# Side-chain replacements in a minibinder against nitrite reductase

The target was nitrite reductase (NO-forming) from Bacteroidota, possibly a single domain of it.

Target sequence: MKQPLITSFCFLAMFSCQPKAEKESIANGKEVYITNCISCHQPDGQGIEGIYPSLLKSDDITRSQTERTVTLIQFGSGFEGGMKPIMLTDKEITDVINYIQNTWQNKAPFLTKTELKQF

Starting binder sequence: MLPIEEAVRIVAEGFKNGGYMLIYKMLNELKAAAYTPEGREYARKLGERLLREVDAGNFADPDYDVREIKLFIQEIVRIAS

In silico complex, binder last:
């Protein structure tokens, strides 16, 4: 137990790198959103009432709600008239989730590819 | 094709353990079966059973909106009918 300072320093260094990775994910996610989502959900995420649902949430987004969003992207709603699946890589899904869930009024814990694979 | 009661149990585990993804994987496989002559009766029977479980309130998770899952199952039954 004579090396707590080295462990703490490494932990702080890893923690300091996190904001850059989050900004890059959100920026990449914006490009994915523009390409694949914006025509239905609109630039402000509000969709079109009665046709395309709003992506805006009043409360912090839970992990279960994030899993639901990932599922809808990968599989669609499964019924006629629902959302169609969108062919994205795991990185693209991760990035667009982080954009959607941390843009406008939305707030959620940041999603990693590791967490995506655990769903 | 799984016995119907085993498939129901797996779906119930999905709701209980936060397995929204697992439920959708199973429902997509069931939908594919509904389009085939050899899978049609199984898909109708399992779909109708799953609808009874949804309507009875036996698939519950505070974060899930089961309404869309019900619509998905109804689509499967429609295809298989």
């Amino acid at each position: 137990m004579k090396q707590p300072l080295i462990t703490s320093f490494c932990f702080l260094a890893m923690f300091s790198c996190q904001p850059k990775a989050e900004k890059e994910s959100i920026a990449n996610g914006k490009e994915v959103y523009i390409t694949n989502c914006i025509s239905c959900h609109q630039p402000d995420g509000q969709g079109i009432e009665g046709i395309y649902p709003s992506l805006l949430k009043s409360d912090d987004i839970t992990r279960s709600q994030t899993e639901r969003t990932v599922t809808l992207i990968q599989f669609g709603s499964g019924f006629e008239g629902g959302m169609k699946p969108i062919m994205l890589t795991d990185k693209e899904i991760t990035d667009v989730i982080n954009y959607i869930q941390n843009t406008w009024q939305n707030k959620a814990p940041f999603l990693t590819k590791t967490e995506l694979k655990q769903f | 094709m799984l016995p119907i009661e085993e498939a129901v149990r797996i779906v119930a585990e999905g709701f209980k353990n936060g397995g929204y993804m697992l439920i959708y994987k199973m429902l997509n496989e069931l939908k594919a079966a509904a389009y085939t002559p050899e899978g049609r009766e199984y898909a109708r029977k399992l779909g109708e059973r799953l609808l009874r479980e949804v309507d009875a309130g036996n698939f519950a998770d505070p974060d899930y909106d089961v309404r869309e899952i019900k619509l998905f199952i109804q689509e499967i039954v429609r295809i298989a009918s």

All structures and binding outcomes here came from prediction, and none was measured.

## Step 1: E75K

Binder E75, on helix 4, rested against target F79, close to the like charge of target E80. Against the starting design, E75K was computed to be strongly negative for binding and was dropped.

The variant could not be placed reliably on the target. Reversing the charge looked sensible on paper, but the glutamate apparently contributed more than any repulsion cost.

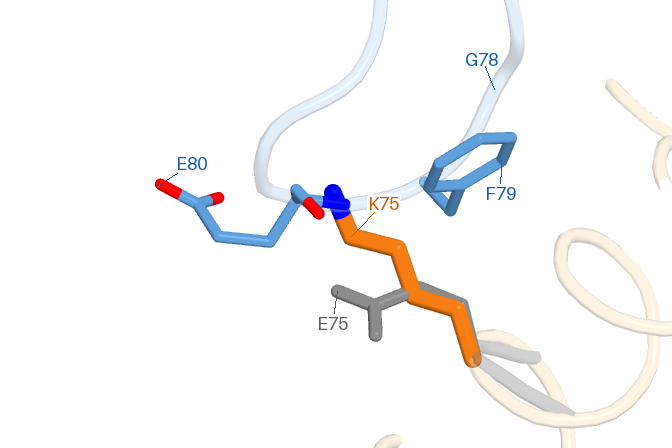
E75K overlaid on the earlier pose, with the old side chain gray, the new one orange, and target G78, F79 and E80 blue. Here and below, any dashes link polar atoms that lie close in one sampled model; some don't hold up in repeat predictions, and the text doesn't count them.

## Step 2: N28D

Binder N28, on helix 2, only grazed target F75. The predicted outcome for N28D was a large loss of affinity, so asparagine stayed.

No dependable bound arrangement emerged. Aspartate is about the size of asparagine, so the likely problem was a charge that would have to shed water beside an aromatic ring.

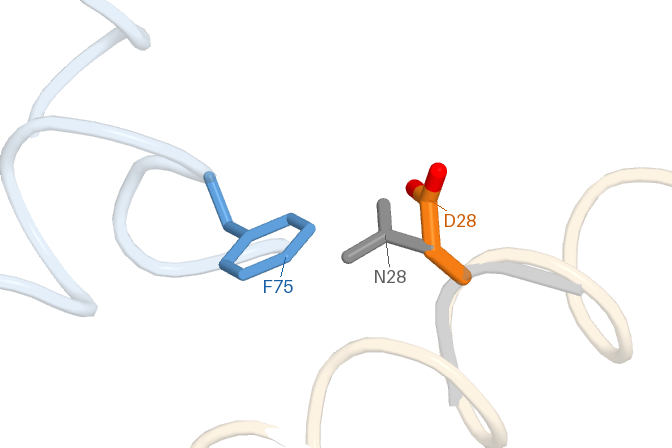
N28D overlaid on the earlier pose, beside target F75.

## Step 3: E75T

Threonine replaced binder E75, the neighbor of target F79 and E80. With E75T present, the binder's hold was predicted to loosen sharply, and the starting design remained the best so far.

The binder's position became uncertain. A short, branched side chain may have lacked the reach to cover F79.

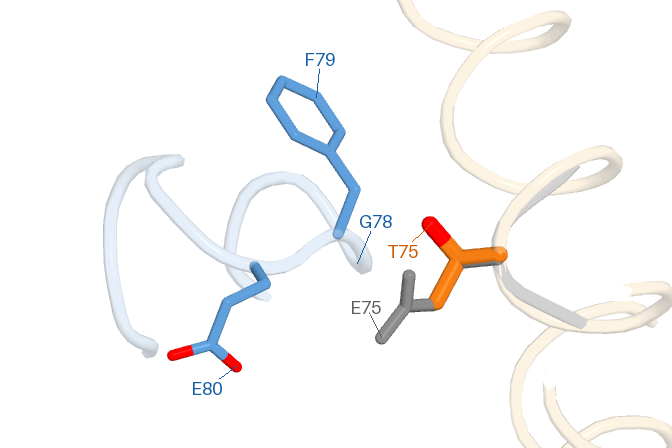
E75T overlaid on the earlier pose, near target G78, F79 and E80.

## Step 4: E68D

Binder E68, on helix 4, formed a salt bridge with target R68 and leaned on target F79. Compared with the best design so far, E68D was computed to be strongly positive for binding and was carried forward.

D68 made the same contacts, so these did not explain the gain. Glutamate may have needed a strained conformation to fit here.

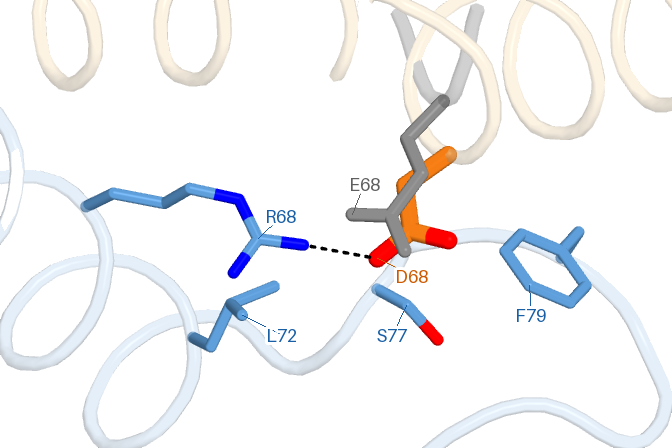
E68D with target R68, L72, S77 and F79.

## Step 5: F72T

Binder F72, on helix 4, lay against target G78. For F72T, the prediction was a large loss of affinity, and it was discarded.

The variant had no convincing placement. Glycine leaves the backbone accessible to a flat ring, and threonine probably could not cover that surface.

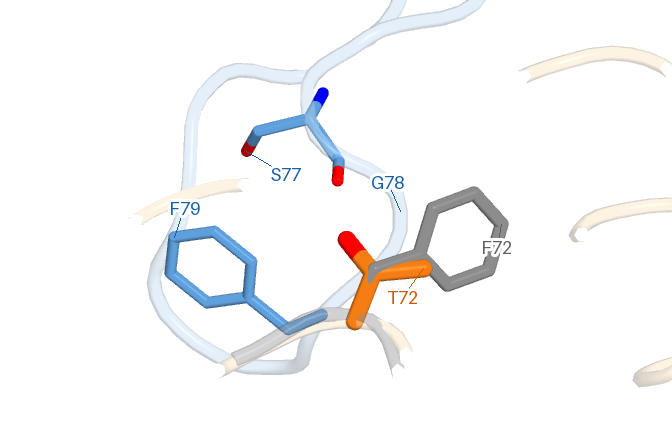
F72T overlaid on the earlier pose, by target S77, G78 and F79.

## Step 6: M21V

Binder M21, on helix 2, made a backbone hydrogen bond to target E67 and nestled against target T71, F75 and F119. With valine there, the modelled hold loosened greatly, so methionine stayed.

V21 touched only E67 and F119. Binder Y20 also lost its backbone bond and packing with E67, and binder D63 its hydrogen bond to target T62. Valine was probably too short to span the patch.

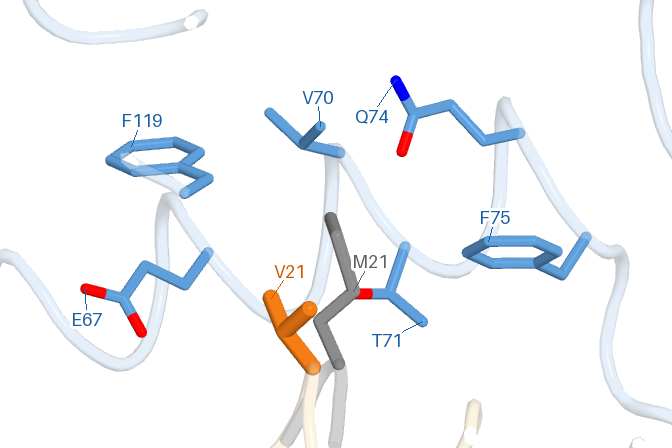
M21V among target E67, T71, F75 and F119.

## Step 7: D63E

Binder D63, on helix 4, touched target T62 and Q65, with a hydrogen bond to the first and a backbone hydrogen bond to the second. Against the best design so far, D63E was computed as negative for binding and was dropped.

E63 bonded to target S64 instead. Target R68 gained a salt bridge with binder D65 but lost contact with binder Y64. The extra methylene seemed to shift this edge into a poorer arrangement.

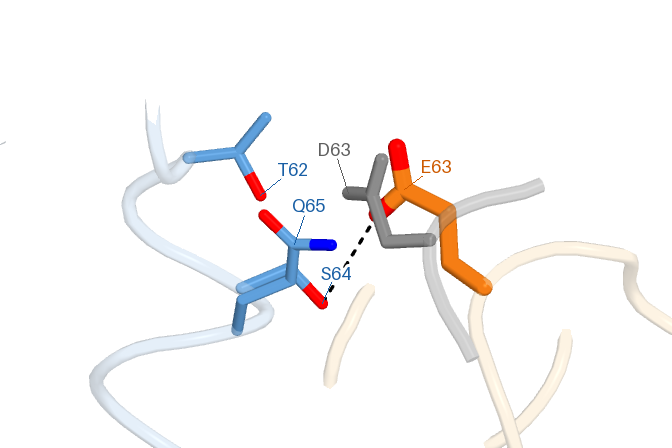
D63E with target T62, S64 and Q65.

## Step 8: G19R

Binder G19, in the loop before helix 2, made only glancing contact with target E67. The predicted outcome for G19R was a gain of affinity, and it joined E68D.

R19 formed a salt bridge with E67, though it also approached the like charge of target R63. Binder M21 gained a backbone hydrogen bond to target T71, while binder Y20 stopped packing against E67 and binder D63 lost its bond to target T62. The new interactions presumably outweighed these costs.

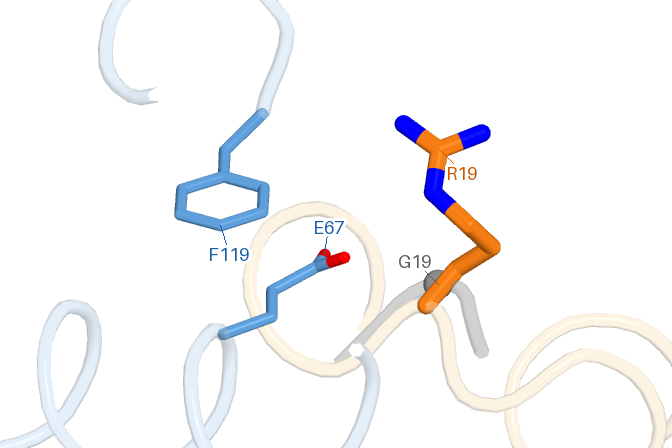
G19R near target E67 and F119.

## Step 9: F72L

Leucine replaced binder F72, whose ring covered target G78. Provided F72L was present, the hold was expected to loosen severely, so it was rejected.

L72 still touched G78. Taken with F72T, this suggested that the site favored a broad, flat ring, and that hydrophobicity alone was insufficient.

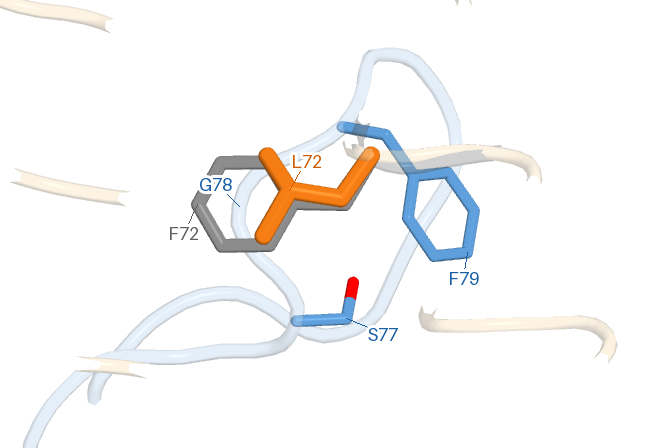
F72L beside target S77, G78 and F79.

## Step 10: D61I

Binder D61 sat in a loop without lasting target contact. Relative to the best design so far, D61I was computed as positive for binding and was kept alongside G19R and E68D.

I61 did not engage the target either. Binder Y20 regained packing with target E67 but left target S64, binder Y24 left target S77, and binder D68 lost its salt bridge with target R68. These shifts gave no clear explanation, though an effect on the loop's shape was possible.

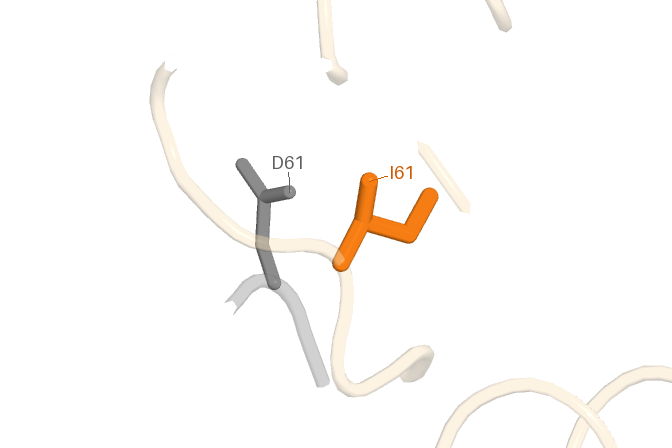
D61I, with no target residue close enough to draw.

## Step 11: E75V

Binder E75 still lay against target F79 and near target E80 when valine was tried. The prediction for E75V was a large loss of affinity, and glutamate was retained.

No trustworthy complex resulted. Positive, polar and hydrophobic replacements had now all fared badly, suggesting that glutamate's particular combination of reach, charge and helix compatibility mattered.

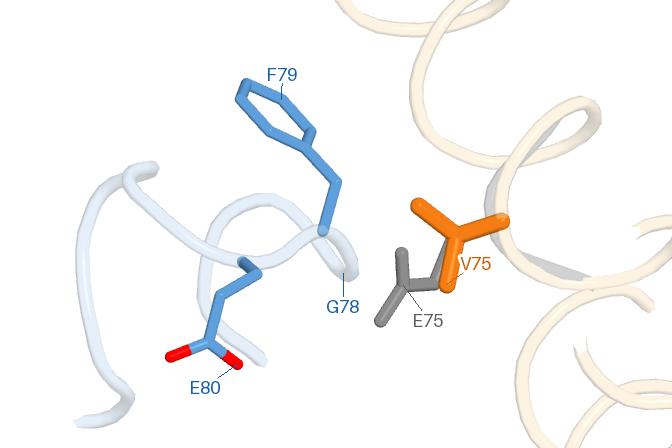
E75V overlaid on the earlier pose, with target G78, F79 and E80.

## Step 12: Y35R

Binder Y35, on helix 2, had no consistent partner on the target. With Y35R present, the modelled hold stayed about the same, and the replacement was not adopted.

R35 found no partner either, so the position probably lay too far from the interface to matter.

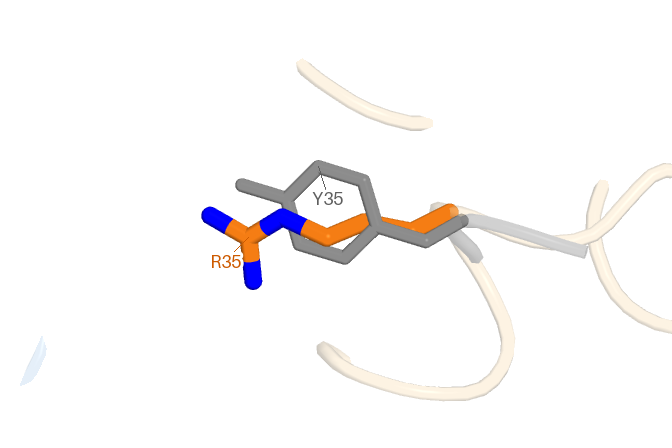
Y35R, with no target residue within drawing range.

## Step 13: M21V alongside G19R and D61I

Binder M21 now made backbone hydrogen bonds to target E67 and T71 and touched target E67, F75 and F119. Against the best design so far, M21V was computed as negative for binding and was again dropped.

V21 kept both bonds, which might explain the milder penalty than in step 6. In both settings it lost F75, pointing to the value of methionine's reach.

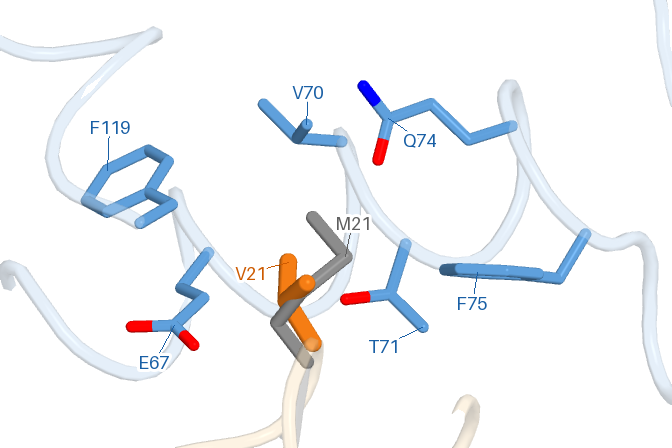
M21V with target E67, T71, F75 and F119.

## Step 14: Y64E

Binder Y64, on helix 4, leaned on target R68. The predicted outcome for Y64E was essentially no change in affinity, so tyrosine stayed.

E64 merely brushed target K57. The ring's contact with R68 therefore seemed dispensable.

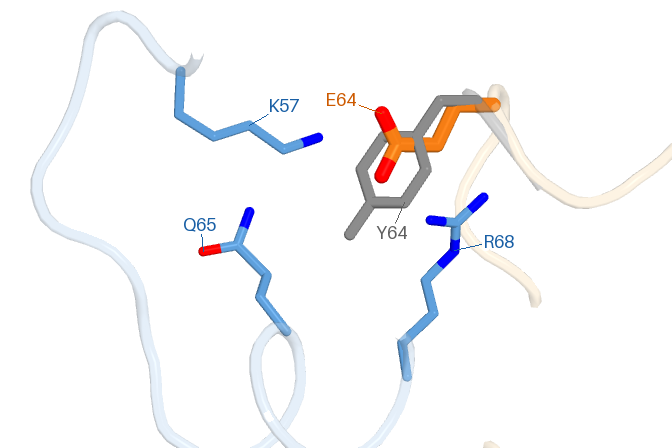
Y64E near target K57, Q65 and R68.

## Step 15: K31I

Binder K31, on helix 2, donated a hydrogen bond to the backbone of target G78. With isoleucine in its place, the hold was predicted to loosen sharply, and lysine was kept.

I31 made no stable target contact, and a new hydrogen bond from binder Y64 to target Q65 did not compensate. Isoleucine's side chain has no donor, so the lost bond was the likely cause.

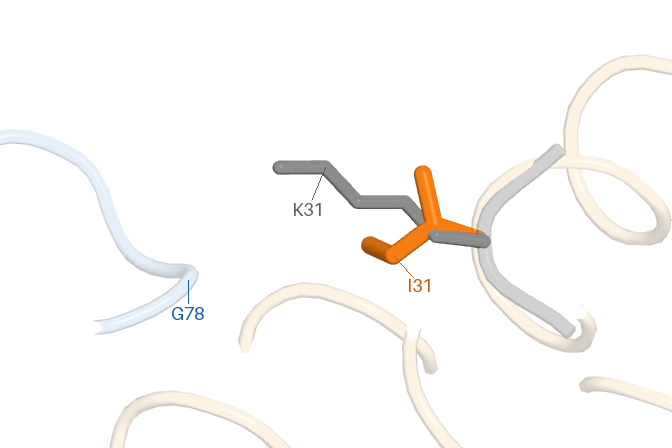
K31I beside target G78.

## Step 16: D68Y

By now, binder D68 touched only target F79. Compared with the best design so far, D68Y was computed as flat for binding and was not carried forward.

Y68 kept that contact, and binder Y24 regained target S77. Neither negative charge nor small size appeared essential in this background, so the gain in step 4 may have come from removing glutamate.

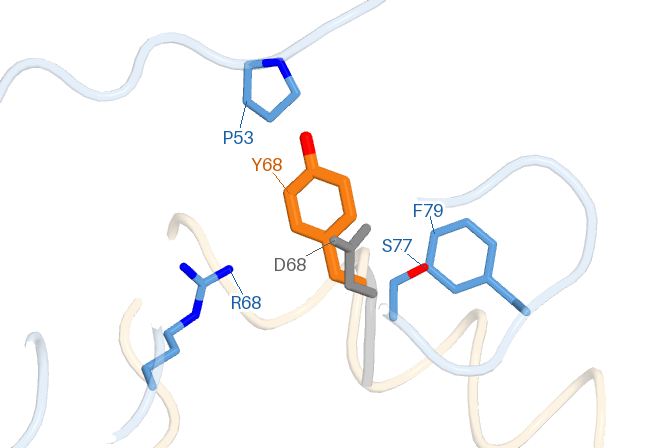
D68Y with target P53, R68, S77 and F79.

## Step 17: Y24N

Binder Y24, on helix 2, spread across target T71, L72 and F75. For Y24N, the prediction was a large loss of affinity, and it was rejected.

N24 kept T71 and F75 but missed L72. Binder M21 lost its backbone bond to T71, binder K25 left F75, and binder Y64 exchanged target R68 for a bond to target Q65, while binder Y20 picked up target S64. The large ring had probably helped seat helix 2.

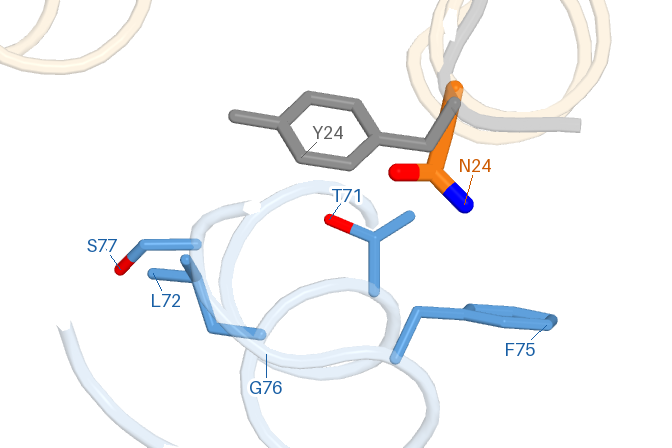
Y24N among target T71, L72, F75, G76 and S77.

## The final design and what the target favored

The best design overall carried G19R, D61I and E68D. It had a confidently modelled interface and was predicted to bind far better than the start.

Final binder sequence: MLPIEEAVRIVAEGFKNGRYMLIYKMLNELKAAAYTPEGREYARKLGERLLREVDAGNFAIPDYDVRDIKLFIQEIVRIAS

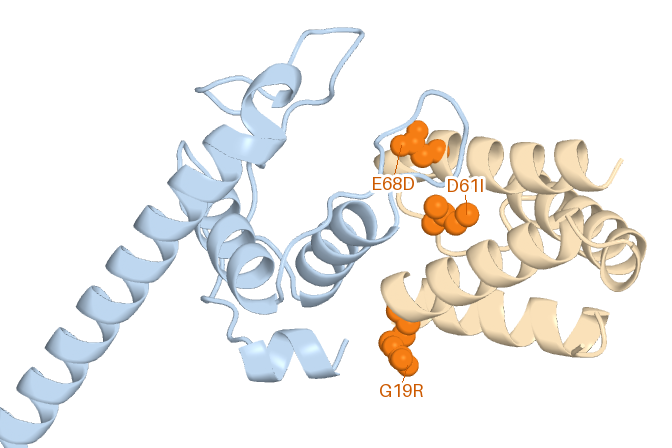
The final complex, with the target pale blue, the binder pale orange, and side chains that differ from the start as orange spheres.

On binder helix 2, the predictions favored a long, flexible hydrophobic residue at 21 and a large aromatic at 24, both reaching target F75, plus a lysine at 31 to bond with the backbone of target G78. Binder Y20 and M21 added backbone hydrogen bonds to target E67.

On binder helix 4, they favored phenylalanine at 72 over target G78 and glutamate at 75 against target F79, despite nearby target E80. At binder position 68, aspartate beat glutamate, and tyrosine later matched aspartate. Binder Y20, K25, D65 and L71 also contacted the target but were never varied.

In the binder's loops, arginine at 19 and isoleucine at 61 improved predicted binding, although neither was among the final interface's main contacts. Binder positions 35 and 64 tolerated the replacements tried. The predictions argued against shrinking binder residues 21, 24 or 72, removing the donor at 31, placing aspartate at 28, lengthening D63, or replacing E75 merely to relieve an apparent charge clash.